The target is a DUF1822 domain-containing protein from Cyanophyceae: MTVAQSAKPSSSNIAVTLKRLIDLLEEDETDEYGILQPSQSAFKLAMRFVVEAYEAMGDSFPRASASTDEKGGIRLTWSKLEPECEVRLVCPADAEQQAYLYHELGDTYAVEQNVTTSILVQWLEWLNQA
The starting antibody, its VH and VL each numbered sequentially as shown, is the first baseline: VH: QVQLVQSGAEVKKPGASVKVSCKASGYTLTDNSVHWVRQAPGQGLEYMGWIKPDDGETNYAQKFQGRVTMTRDTSISTVYMEVRRLRSDDTAVYYCATNADFKQVWGQGTLVTVSS VL: DIVMTQSPSSLSASVGDRVTITCRASQNINNFIHWYQHEPGKAPKLLIYAASYLLGGVTSRFSGSGSGTDFTLTISTLQPEDFATYYCLQLNRWPYTFGGGTKVDIK

In silico complex, binder last:
């Protein structure tokens, strides 16, 4: 799984998102501040959500920022400035924990505990309307 | 248990100022924005603005720009909302609100009466 | 500013009735709208987030629908505790603005 992602246009939202995820694996496992590289289970789960959401949304799939949390989980974040809103997918480091989806509008928020791809797509389509 | 407790009712004359406090407990004040909403007698709710207590950033609705100041004192987990140059149409119940612990929490409201 | 026009401004209804309250936005706000319940002497209570999301702890008798400019709050079977004033709030554009409210009275 290497060259196929680099063949997509660099400006496409899926290509940017995939690159950001893959870049997390190219970090050292740790640095002087802690964990840099995500767990294998978090990466597989995040990759699955991104690919499945892109398959459902196509060109409407928005680009995410990606980061590793302190335990080796992955956060994928989508946001807009006006209206001020955010969707955040959290893929835990522990394979036995479920992903969850945070969504926020003007500082009011809620969490979808056992998020599925269809729930993620629903909230990304919501975010796209901003 | 997340809670916002506001200061008591105030009676003011036109031209004066009022400063309403909103004390947070059950969460860390700097984690969430605090919003201010008022309701004049016989009227609907009116959104006034917000403060981010971590850095003190504020945003006020146009109607209140120049007359309203929101501040915070993080050492006592409290935000303040001040309205200057009060007019009779500033008579209202003033509420603070925040989003913490997966729910929206409101203060009990502070009645401010402006009368000559 | 975006003007939110609620209708009706007041209504009388009996326990058990289906109640429908509407908000119309002066411009497209997509689904960036909340619904609040407000009893006098109490703080407002958030019922519906983002047009149709029912918050935890809110009875399933409440539902929200709509997108764009036209939005509806529905109470399927009115109960005694539902007699209050209801407000929509748009969060699409600063400043955030409430609708004028709909008072739901007994009878």
């Amino acid at each position: 799984m290497t060259v196929a992602q680099s063949a997509k246009p660099s400006s496409s939202n899926i290509a940017v998102t995939l690159k950001r995820l893959i870049d997390l694996l190219e970090e050292d496992e740790t640095d002087e501040y802690g964990i840099l590289q995500p767990s294998q289970s978090a990466f597989k789960l995040a990759m699955r959500f991104v690919v499945e959401a892109y398959e459902a949304m196509g060109d409407s799939f928005p680009r995410a920022s990606a980061s590793t949390d302190e335990k080796g989980g992955i956060r994928l974040t989508w946001s807009k400035l006006e209206p001020e809103c955010e969707v955040r997918l959290v893929c835990p480091a522990d394979a036995e924990q479920q992903a969850y989806l945070y969504h926020e509008l003007g500082d009011t928020y809620a969490v979808e505990q056992n998020v599925t791809t269809s729930i993620l797509v629903q909230w990304l389509e919501w975010l796209n309307q901003a | 248990q997340v809670q916002l407790v506001q200061s008591g009712a105030e009676v003011k004359k036109p031209g004066a100022s009022v400063k309403v406090s909103c004390k947070a407990s059950g969460y860390t004040l700097t984690d969430n924005s605090v919003h201010w909403v008022r309701q004049a007698p016989g009227q609907g709710l009116e959104y006034m603005g917000w403060i981010k207590p971590d850095d003190g950033e504020t945003n006020y609705a146009q109607k209140f720009q120049g007359r309203v100041t929101m501040t915070r004192d993080t050492s006592i987990s409290t935000v303040y909302m001040e309205v200057r140059r009060l007019r009779s149409d500033d008579t209202a119940v003033y509420y603070c609100a925040t989003n913490a612990d997966f729910k929206q929490v409101w203060g009990q409201g502070t009645l401010v009466t402006v009368s000559s | 500013d975006i003007v939110m026009t609620q209708s009706p401004s007041s209504l009388s209804a009996s326990v058990g009735d289906r109640v429908t309250i509407t908000c119309r936005a002066s411009q497209n706000i997509n689904n960036f709208i909340h619904w609040y319940q407000h009893e006098p002497g109490k703080a407002p209570k958030l019922l519906i987030y983002a047009a149709s999301y029912l918050l935890g702890g809110v009875t399933s008798r409440f539902s929200g629908s709509g997108s764009g400019t036209d939005f509806t709050l529905t109470i399927s079977t009115l109960q005694p505790e539902d007699f209050a004033t209801y407000y929509c709030l748009q969060l699409n554009r600063w400043p955030y603005t409430f609708g004028g409210g709909t008072k739901v009275d007994i009878k």
Everything below is computed rather than measured: the structures are models, and each change in binding reflects how favorably a structure prediction model judges that variant's interface.

Is binding to the target enhanced by the VH Phe102Leu + VH Gln104Arg + VL Asn92Leu variant? No, it is predicted to be diminished, and the baseline stays. In CDR-H3, Phe102 packs against the target's Tyr109 and Val111 and its backbone hydrogen-bonds to Tyr109, while Gln104 hydrogen-bonds to Thr108. Asn92, in CDR-L3, only brushes Pro83. The candidate has no reliable modelled pose, so its new contacts can't be read. Losing an aromatic ring and a neutral polar partner may both matter, but the three replacements can't be separated.

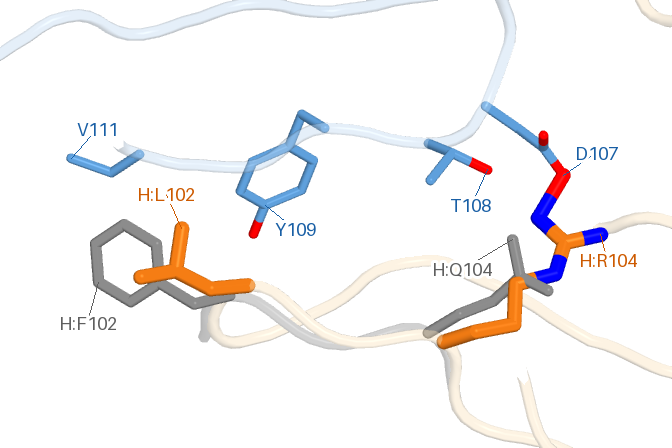
VH Phe102Leu and Gln104Arg, old side chains gray and new ones orange, with target residues Asp107, Thr108, Tyr109 and Val111 in blue. Dashes in these pictures mark polar contacts in a single prediction; the description keeps to bonds found in a majority of the models.

For a report, a short answer please: what is the expected effect of VH Asp101Ser + VL His34Gln on binding? It is expected to diminish binding by a large margin, so the baseline is kept. Asp101, in CDR-H3, offers a backbone hydrogen bond to the target's Tyr109. His34, in CDR-L1, packs against Leu105 and Thr108 and hydrogen-bonds to Thr108. The model can't place this candidate dependably. Glutamine is polar but lacks histidine's aromatic ring, which may weaken the packing; the share of each replacement is unknown.

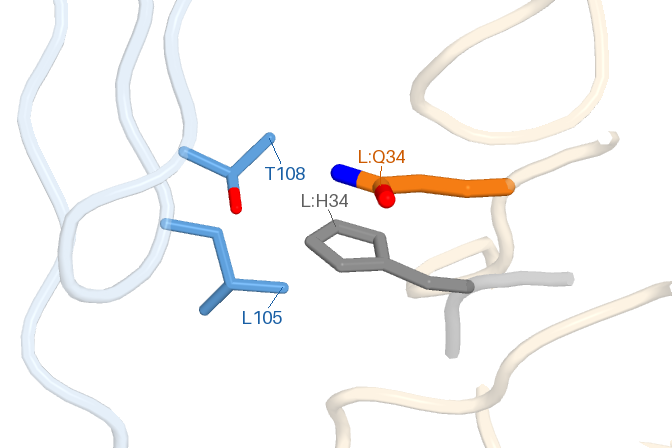
VL His34Gln, shown with target residues Leu105 and Thr108.

My supervisor wants this checked: is the VL Tyr53Val version a better binder than the baseline? No, it is predicted to be a much poorer one, and it is set aside. Tyr53, in CDR-L2, packs against the target's His103, Ala110, Glu112 and Trp123, and also hydrogen-bonds to Glu112. Valine is smaller, has no ring and can't form that hydrogen bond. This is the only replacement, so the loss belongs to it, although the new pose is too uncertain to show which contacts remain.

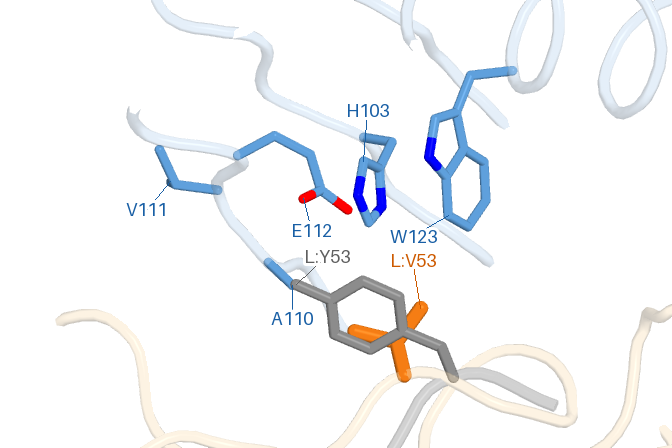
VL Tyr53Val, shown with target residues His103, Ala110, Val111, Glu112 and Trp123.

Before VH Ser33Arg goes on the order sheet: does it hurt binding to the target? No, it is predicted to help, and by a large margin, so this candidate becomes the new baseline. In CDR-H1, Ser33 hydrogen-bonds to the target's Asp107. Arg33 instead forms a salt bridge with Glu84 and packs against Asp107. A long, positively charged side chain plausibly suits this acidic patch. Elsewhere, the VL Trp94 backbone gains a hydrogen bond to Glu82, while VH His35 no longer packs against Asp107.

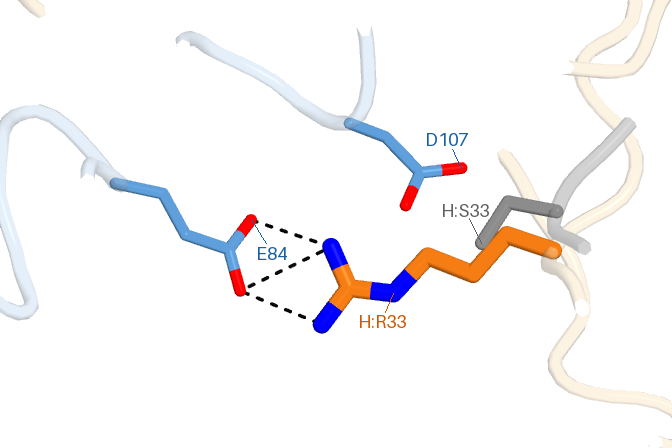
VH Ser33Arg, shown with target residues Glu84 and Asp107.

Does VL Trp94Phe, made on that baseline, enhance binding to the target? No, binding is predicted to be diminished, and Trp94 stays. This CDR-L3 residue reaches the target's Glu82 through a backbone hydrogen bond, and Phe94 keeps it. Both side chains are aromatic, though phenylalanine is smaller and has no ring nitrogen. The listed contacts don't explain the decline.

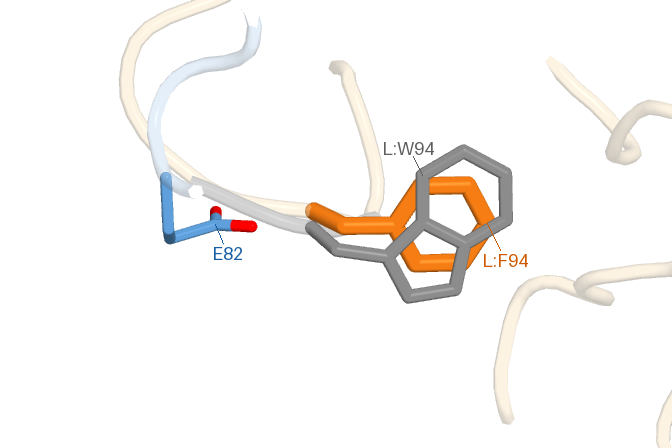
VL Trp94Phe, shown with target residue Glu82.

In brief, if you would: what is the expected effect of VL Asn30Ser + VL Leu55Pro? It is expected to diminish binding, so neither replacement is carried forward. In CDR-L1, Ser30 keeps what Asn30 has: packing against the target's Gln129 and a hydrogen bond to its backbone. In CDR-L2, Leu55 only grazes Ala110, and Pro55 has no steady contact. Tyr53 also loses its hydrogen bond to Glu112, and the Trp94 backbone loses its bond to Glu82. Proline's rigidity may disturb the loop, but the pair doesn't prove it.

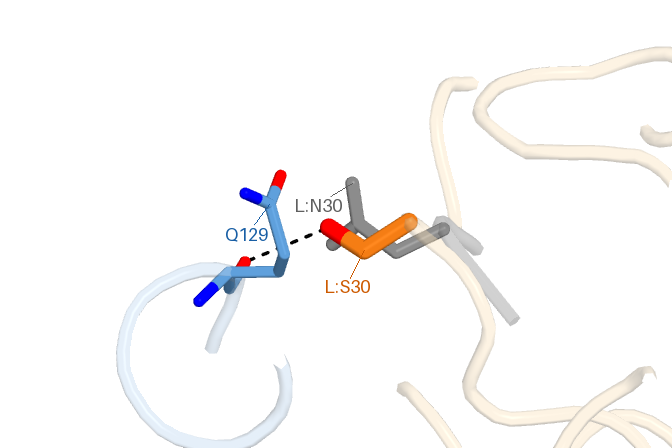
VL Asn30Ser, shown with target residue Gln129.

I would be grateful for a second opinion: is VL Ile33Asp + VL Tyr49Val a better binder than the baseline? No, it is predicted to be far poorer, and the baseline holds. Ile33, in CDR-L1, just touches the target's Leu105. Tyr49, a framework residue, hydrogen-bonds to His103 and to the backbone of His103, Glu104 and Leu105, and packs broadly from His103 to Trp123. Valine can't supply those side-chain hydrogen bonds, and a charged Asp33 may suit a greasy neighbor badly. With no trustworthy pose, the blame can't be divided.

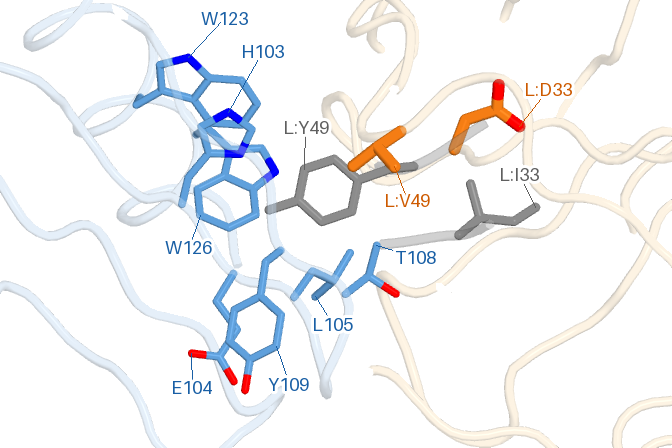
VL Tyr49Val and Ile33Asp, shown with target residues His103, Glu104, Leu105, Thr108, Tyr109, Trp123 and Trp126.

Tell me before I order it: does VH Asp101Asn + VL Tyr96Trp hurt binding? No, it is predicted to help, and both replacements enter the new baseline. In CDR-H3, Asn101 touches the target's Tyr109 as lightly as Asp101 does. In CDR-L3, Tyr96 makes slight contact with Glu84 and Gly106, whereas Trp96 packs against Gly106. The larger aromatic surface may contribute, but the gain belongs to the pair. VH His35 regains packing on Asp107, while VH Asn99 loses its own.

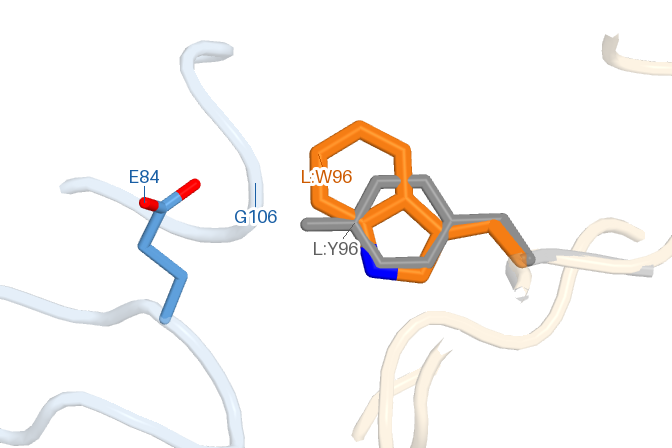
VL Tyr96Trp, shown with target residues Glu84 and Gly106.

Is binding enhanced by VH Phe102Trp + VL Asn92Phe + VL Trp96His? No, the prediction is diminished binding, and the baseline is unchanged. Trp102 keeps Phe102's contacts with the target's Tyr109 and Val111. In CDR-L3, Phe92 adds packing against Pro83 and Ala130, and Arg93 now packs against Glu82, but His96 loses the contact with Gly106. That loss of aromatic bulk may outweigh the gains, though the three replacements arrive together.

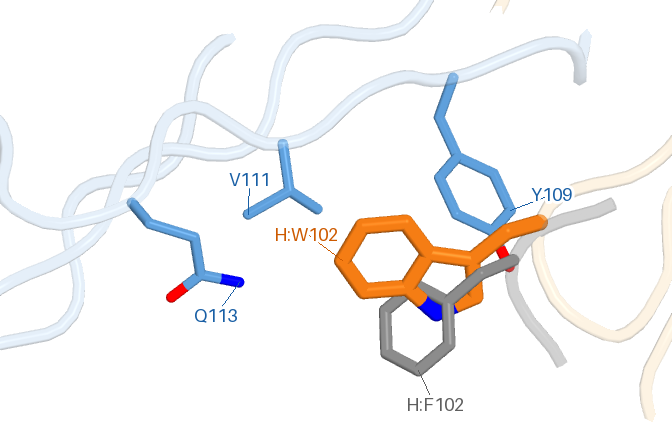
VH Phe102Trp, shown with target residues Tyr109, Val111 and Gln113.

A short answer for the file: what is the expected effect of VL Tyr53Phe + VL Asn92Trp + VL Arg93Tyr? A large loss of binding is expected, so the baseline remains. Phe53 retains Tyr53's packing but, without a hydroxyl, loses the hydrogen bond to the target's Glu112. In CDR-L3, Trp92 gains packing against Pro83 and Ala130, while Tyr93 gives up Arg93's light touch on Glu82. The Trp94 backbone bond to Glu82 also disappears. Losing polar and charged partners near acidic residues may hurt, but no single replacement can be blamed.

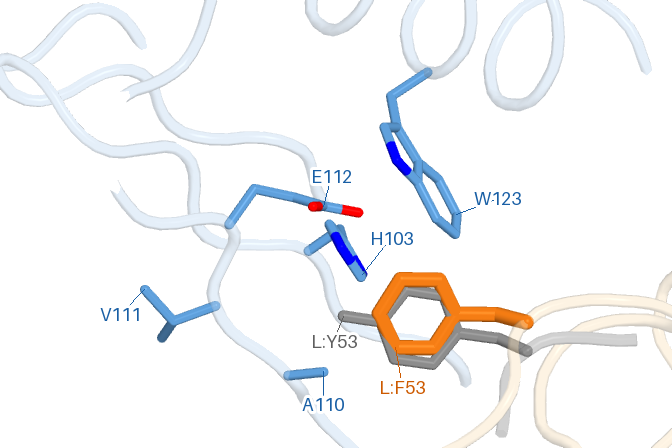
VL Tyr53Phe, shown with target residues His103, Ala110, Val111, Glu112 and Trp123.

Could you help me check whether VH Ala100Val + VL Asn30Gly beats the baseline? No, the two are predicted to be about on par, and the baseline is retained. In CDR-H3, Val100 touches the target's Tyr109 as slightly as Ala100 does. In CDR-L1, Gly30 has no side chain, so Asn30's packing against Gln129 shrinks to a light touch. Neighboring Asn31 swaps its hydrogen bond to Trp126 for packing. Together, these changes appear tolerable.

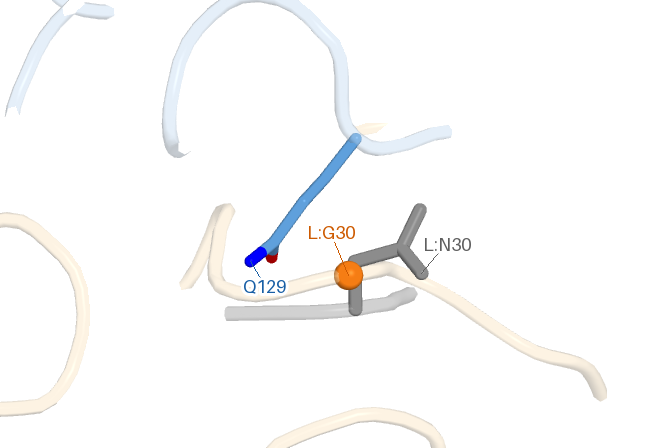
VL Asn30Gly, shown with target residue Gln129.

Does VL Phe32Leu + VL Tyr49Phe + VL Trp94Gln hurt binding? Yes, binding is predicted to suffer badly, and all three are dropped. In CDR-L1, Leu32 loses Phe32's packing against the target's Trp126 and Gln129. Phe49 still packs against several residues but can't make Tyr49's hydrogen bonds to His103 and the nearby backbone. Gln94 loses the backbone bond to Glu82. Lost aromatic surface and a lost hydroxyl are likely contributors, in unknown proportion, and VH Arg33's added salt bridge with Asp107 doesn't offset them.

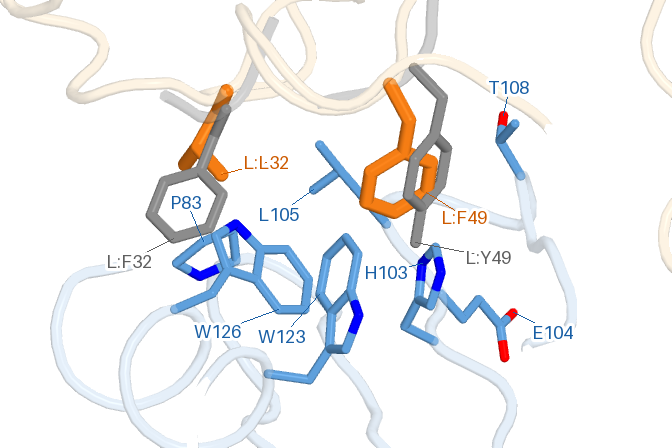
VL Tyr49Phe and Phe32Leu, shown with target residues Pro83, His103, Glu104, Leu105, Thr108, Trp123 and Trp126.

Is binding enhanced by VH Phe102Glu alone? No, it is predicted to be essentially unaltered, so the baseline stays. Glu102 keeps the backbone hydrogen bond to the target's Tyr109 and some packing there, losing only the contact with Val111. This suggests that the position doesn't depend on a greasy ring.

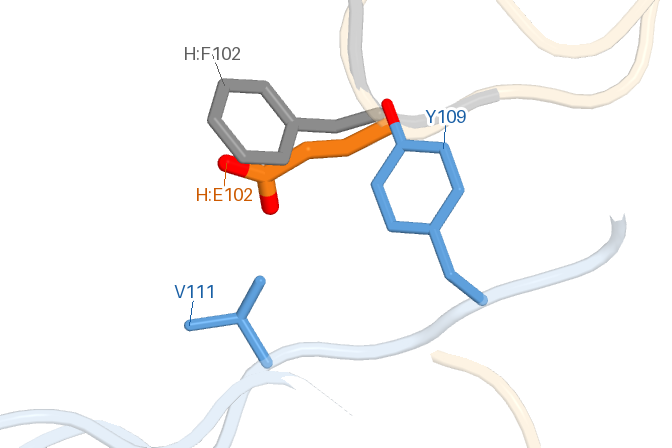
VH Phe102Glu, shown with target residues Tyr109 and Val111.

What, briefly, is the expected effect of VH Phe102Gln + VL Asn30Gly + VL Asn31Thr? It is expected to enhance binding, and all three replacements join the new baseline. Gln102 keeps the backbone bond to the target's Tyr109 but not the packing on Val111. Gly30 only brushes Gln129. Thr31, however, hydrogen-bonds to both Trp126 and Gln129, adds a backbone bond to Gln129 and packs there, where Asn31 bonds only to Trp126. Thr31's small polar side chain is a plausible source of the gain, though it isn't tested alone.

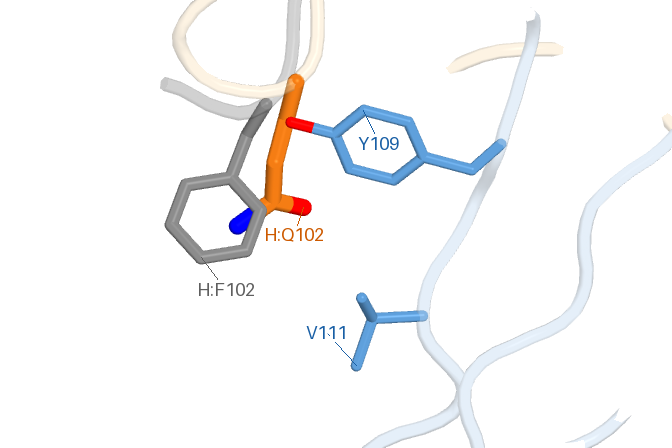
VH Phe102Gln, shown with target residues Tyr109 and Val111.

One more check for my supervisor: is VL Phe32Ile a better binder than this baseline? No, it is predicted to be much poorer, and Phe32 stays. Ile32 still packs against the target's Pro83, Leu105, Trp126 and Ala130, but not Gln129. Thr31 loses both bonds to Gln129, and VH Gln104 loses its bond to Thr108. As the sole replacement, it points to a need for the flat aromatic ring here.

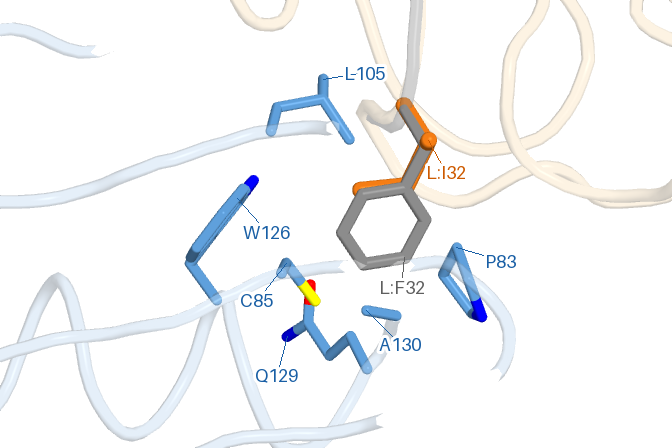
VL Phe32Ile, shown with target residues Pro83, Cys85, Leu105, Trp126, Gln129 and Ala130.

Should I worry that VH Gln102Tyr hurts binding? No, it is predicted to be essentially neutral, and Gln102 is kept. Tyr102 restores packing against the target's Val111 and preserves the backbone bond to Tyr109. The extra aromatic contact seems to add little.

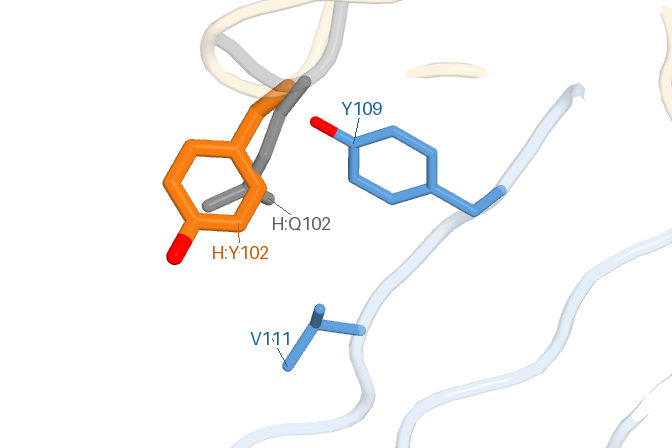
VH Gln102Tyr, shown with target residues Tyr109 and Val111.

Is binding enhanced by VH Arg33Asn + VL Tyr53Phe? No, it is predicted to be diminished, and the baseline stands. Asn33 hydrogen-bonds to the target's Asp107 but, being uncharged, can't keep the salt bridge with Glu84. Phe53 keeps Tyr53's packing yet loses the hydrogen bond to Glu112. Either loss could contribute.

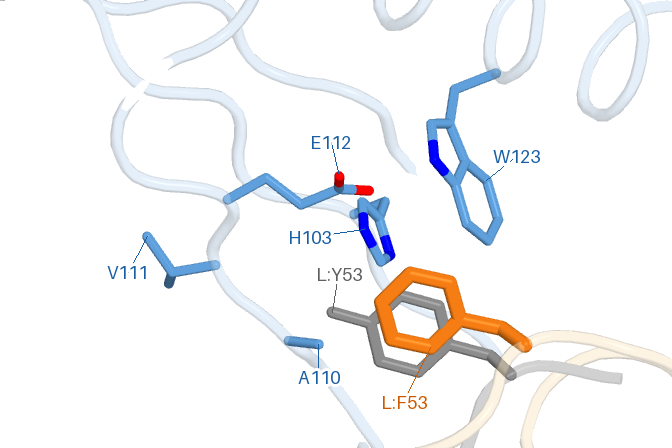
VL Tyr53Phe, shown with target residues His103, Ala110, Val111, Glu112 and Trp123.

So which design comes out best overall? It is the last baseline, carrying VH Ser33Arg, Asp101Asn and Phe102Gln with VL Asn30Gly, Asn31Thr and Tyr96Trp, and it is predicted to bind far better than the start: VH: QVQLVQSGAEVKKPGASVKVSCKASGYTLTDNRVHWVRQAPGQGLEYMGWIKPDDGETNYAQKFQGRVTMTRDTSISTVYMEVRRLRSDDTAVYYCATNANQKQVWGQGTLVTVSS VL: DIVMTQSPSSLSASVGDRVTITCRASQNIGTFIHWYQHEPGKAPKLLIYAASYLLGGVTSRFSGSGSGTDFTLTISTLQPEDFATYYCLQLNRWPWTFGGGTKVDIK

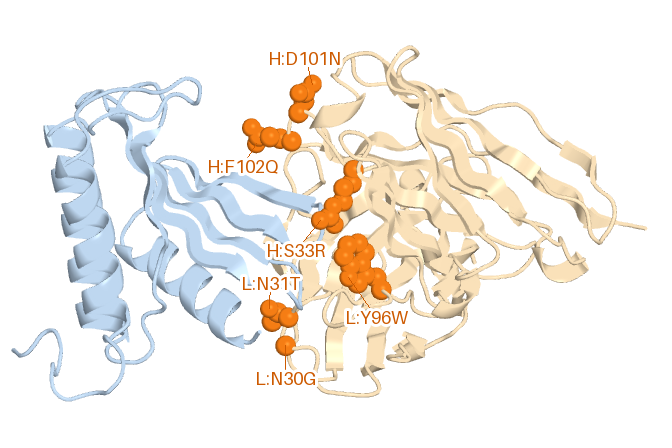
The whole final complex, target pale blue and binder pale orange, with the side chains that differ from the start as orange spheres.

What, then, does this target want from a binder? The predictions favor a positive charge at VH 33, facing the target's Glu84 and Asp107; arginine there brings the clearest single gain. They favor aromatic rings at VL 32 and VL 53, where isoleucine and valine, each tried alone, cost a great deal. Tyrosine's hydroxyl at VL 53 probably helps too, though phenylalanine is tried only in company. Tyrosine at VL 49 looks important for its hydrogen bonds around His103 and Glu104, with the same caution. Tryptophan is favored at VL 94, for reasons the contacts leave open, and probably at VL 96, beside Gly106. At VL 31, a small polar threonine is promising near Trp126 and Gln129. VH 102 is forgiving: its backbone bond to Tyr109 survives in every variant with a readable pose, and glutamate or tyrosine changes little. What to avoid, on these predictions, is trimming the light chain's aromatic residues or giving up the charge at VH 33.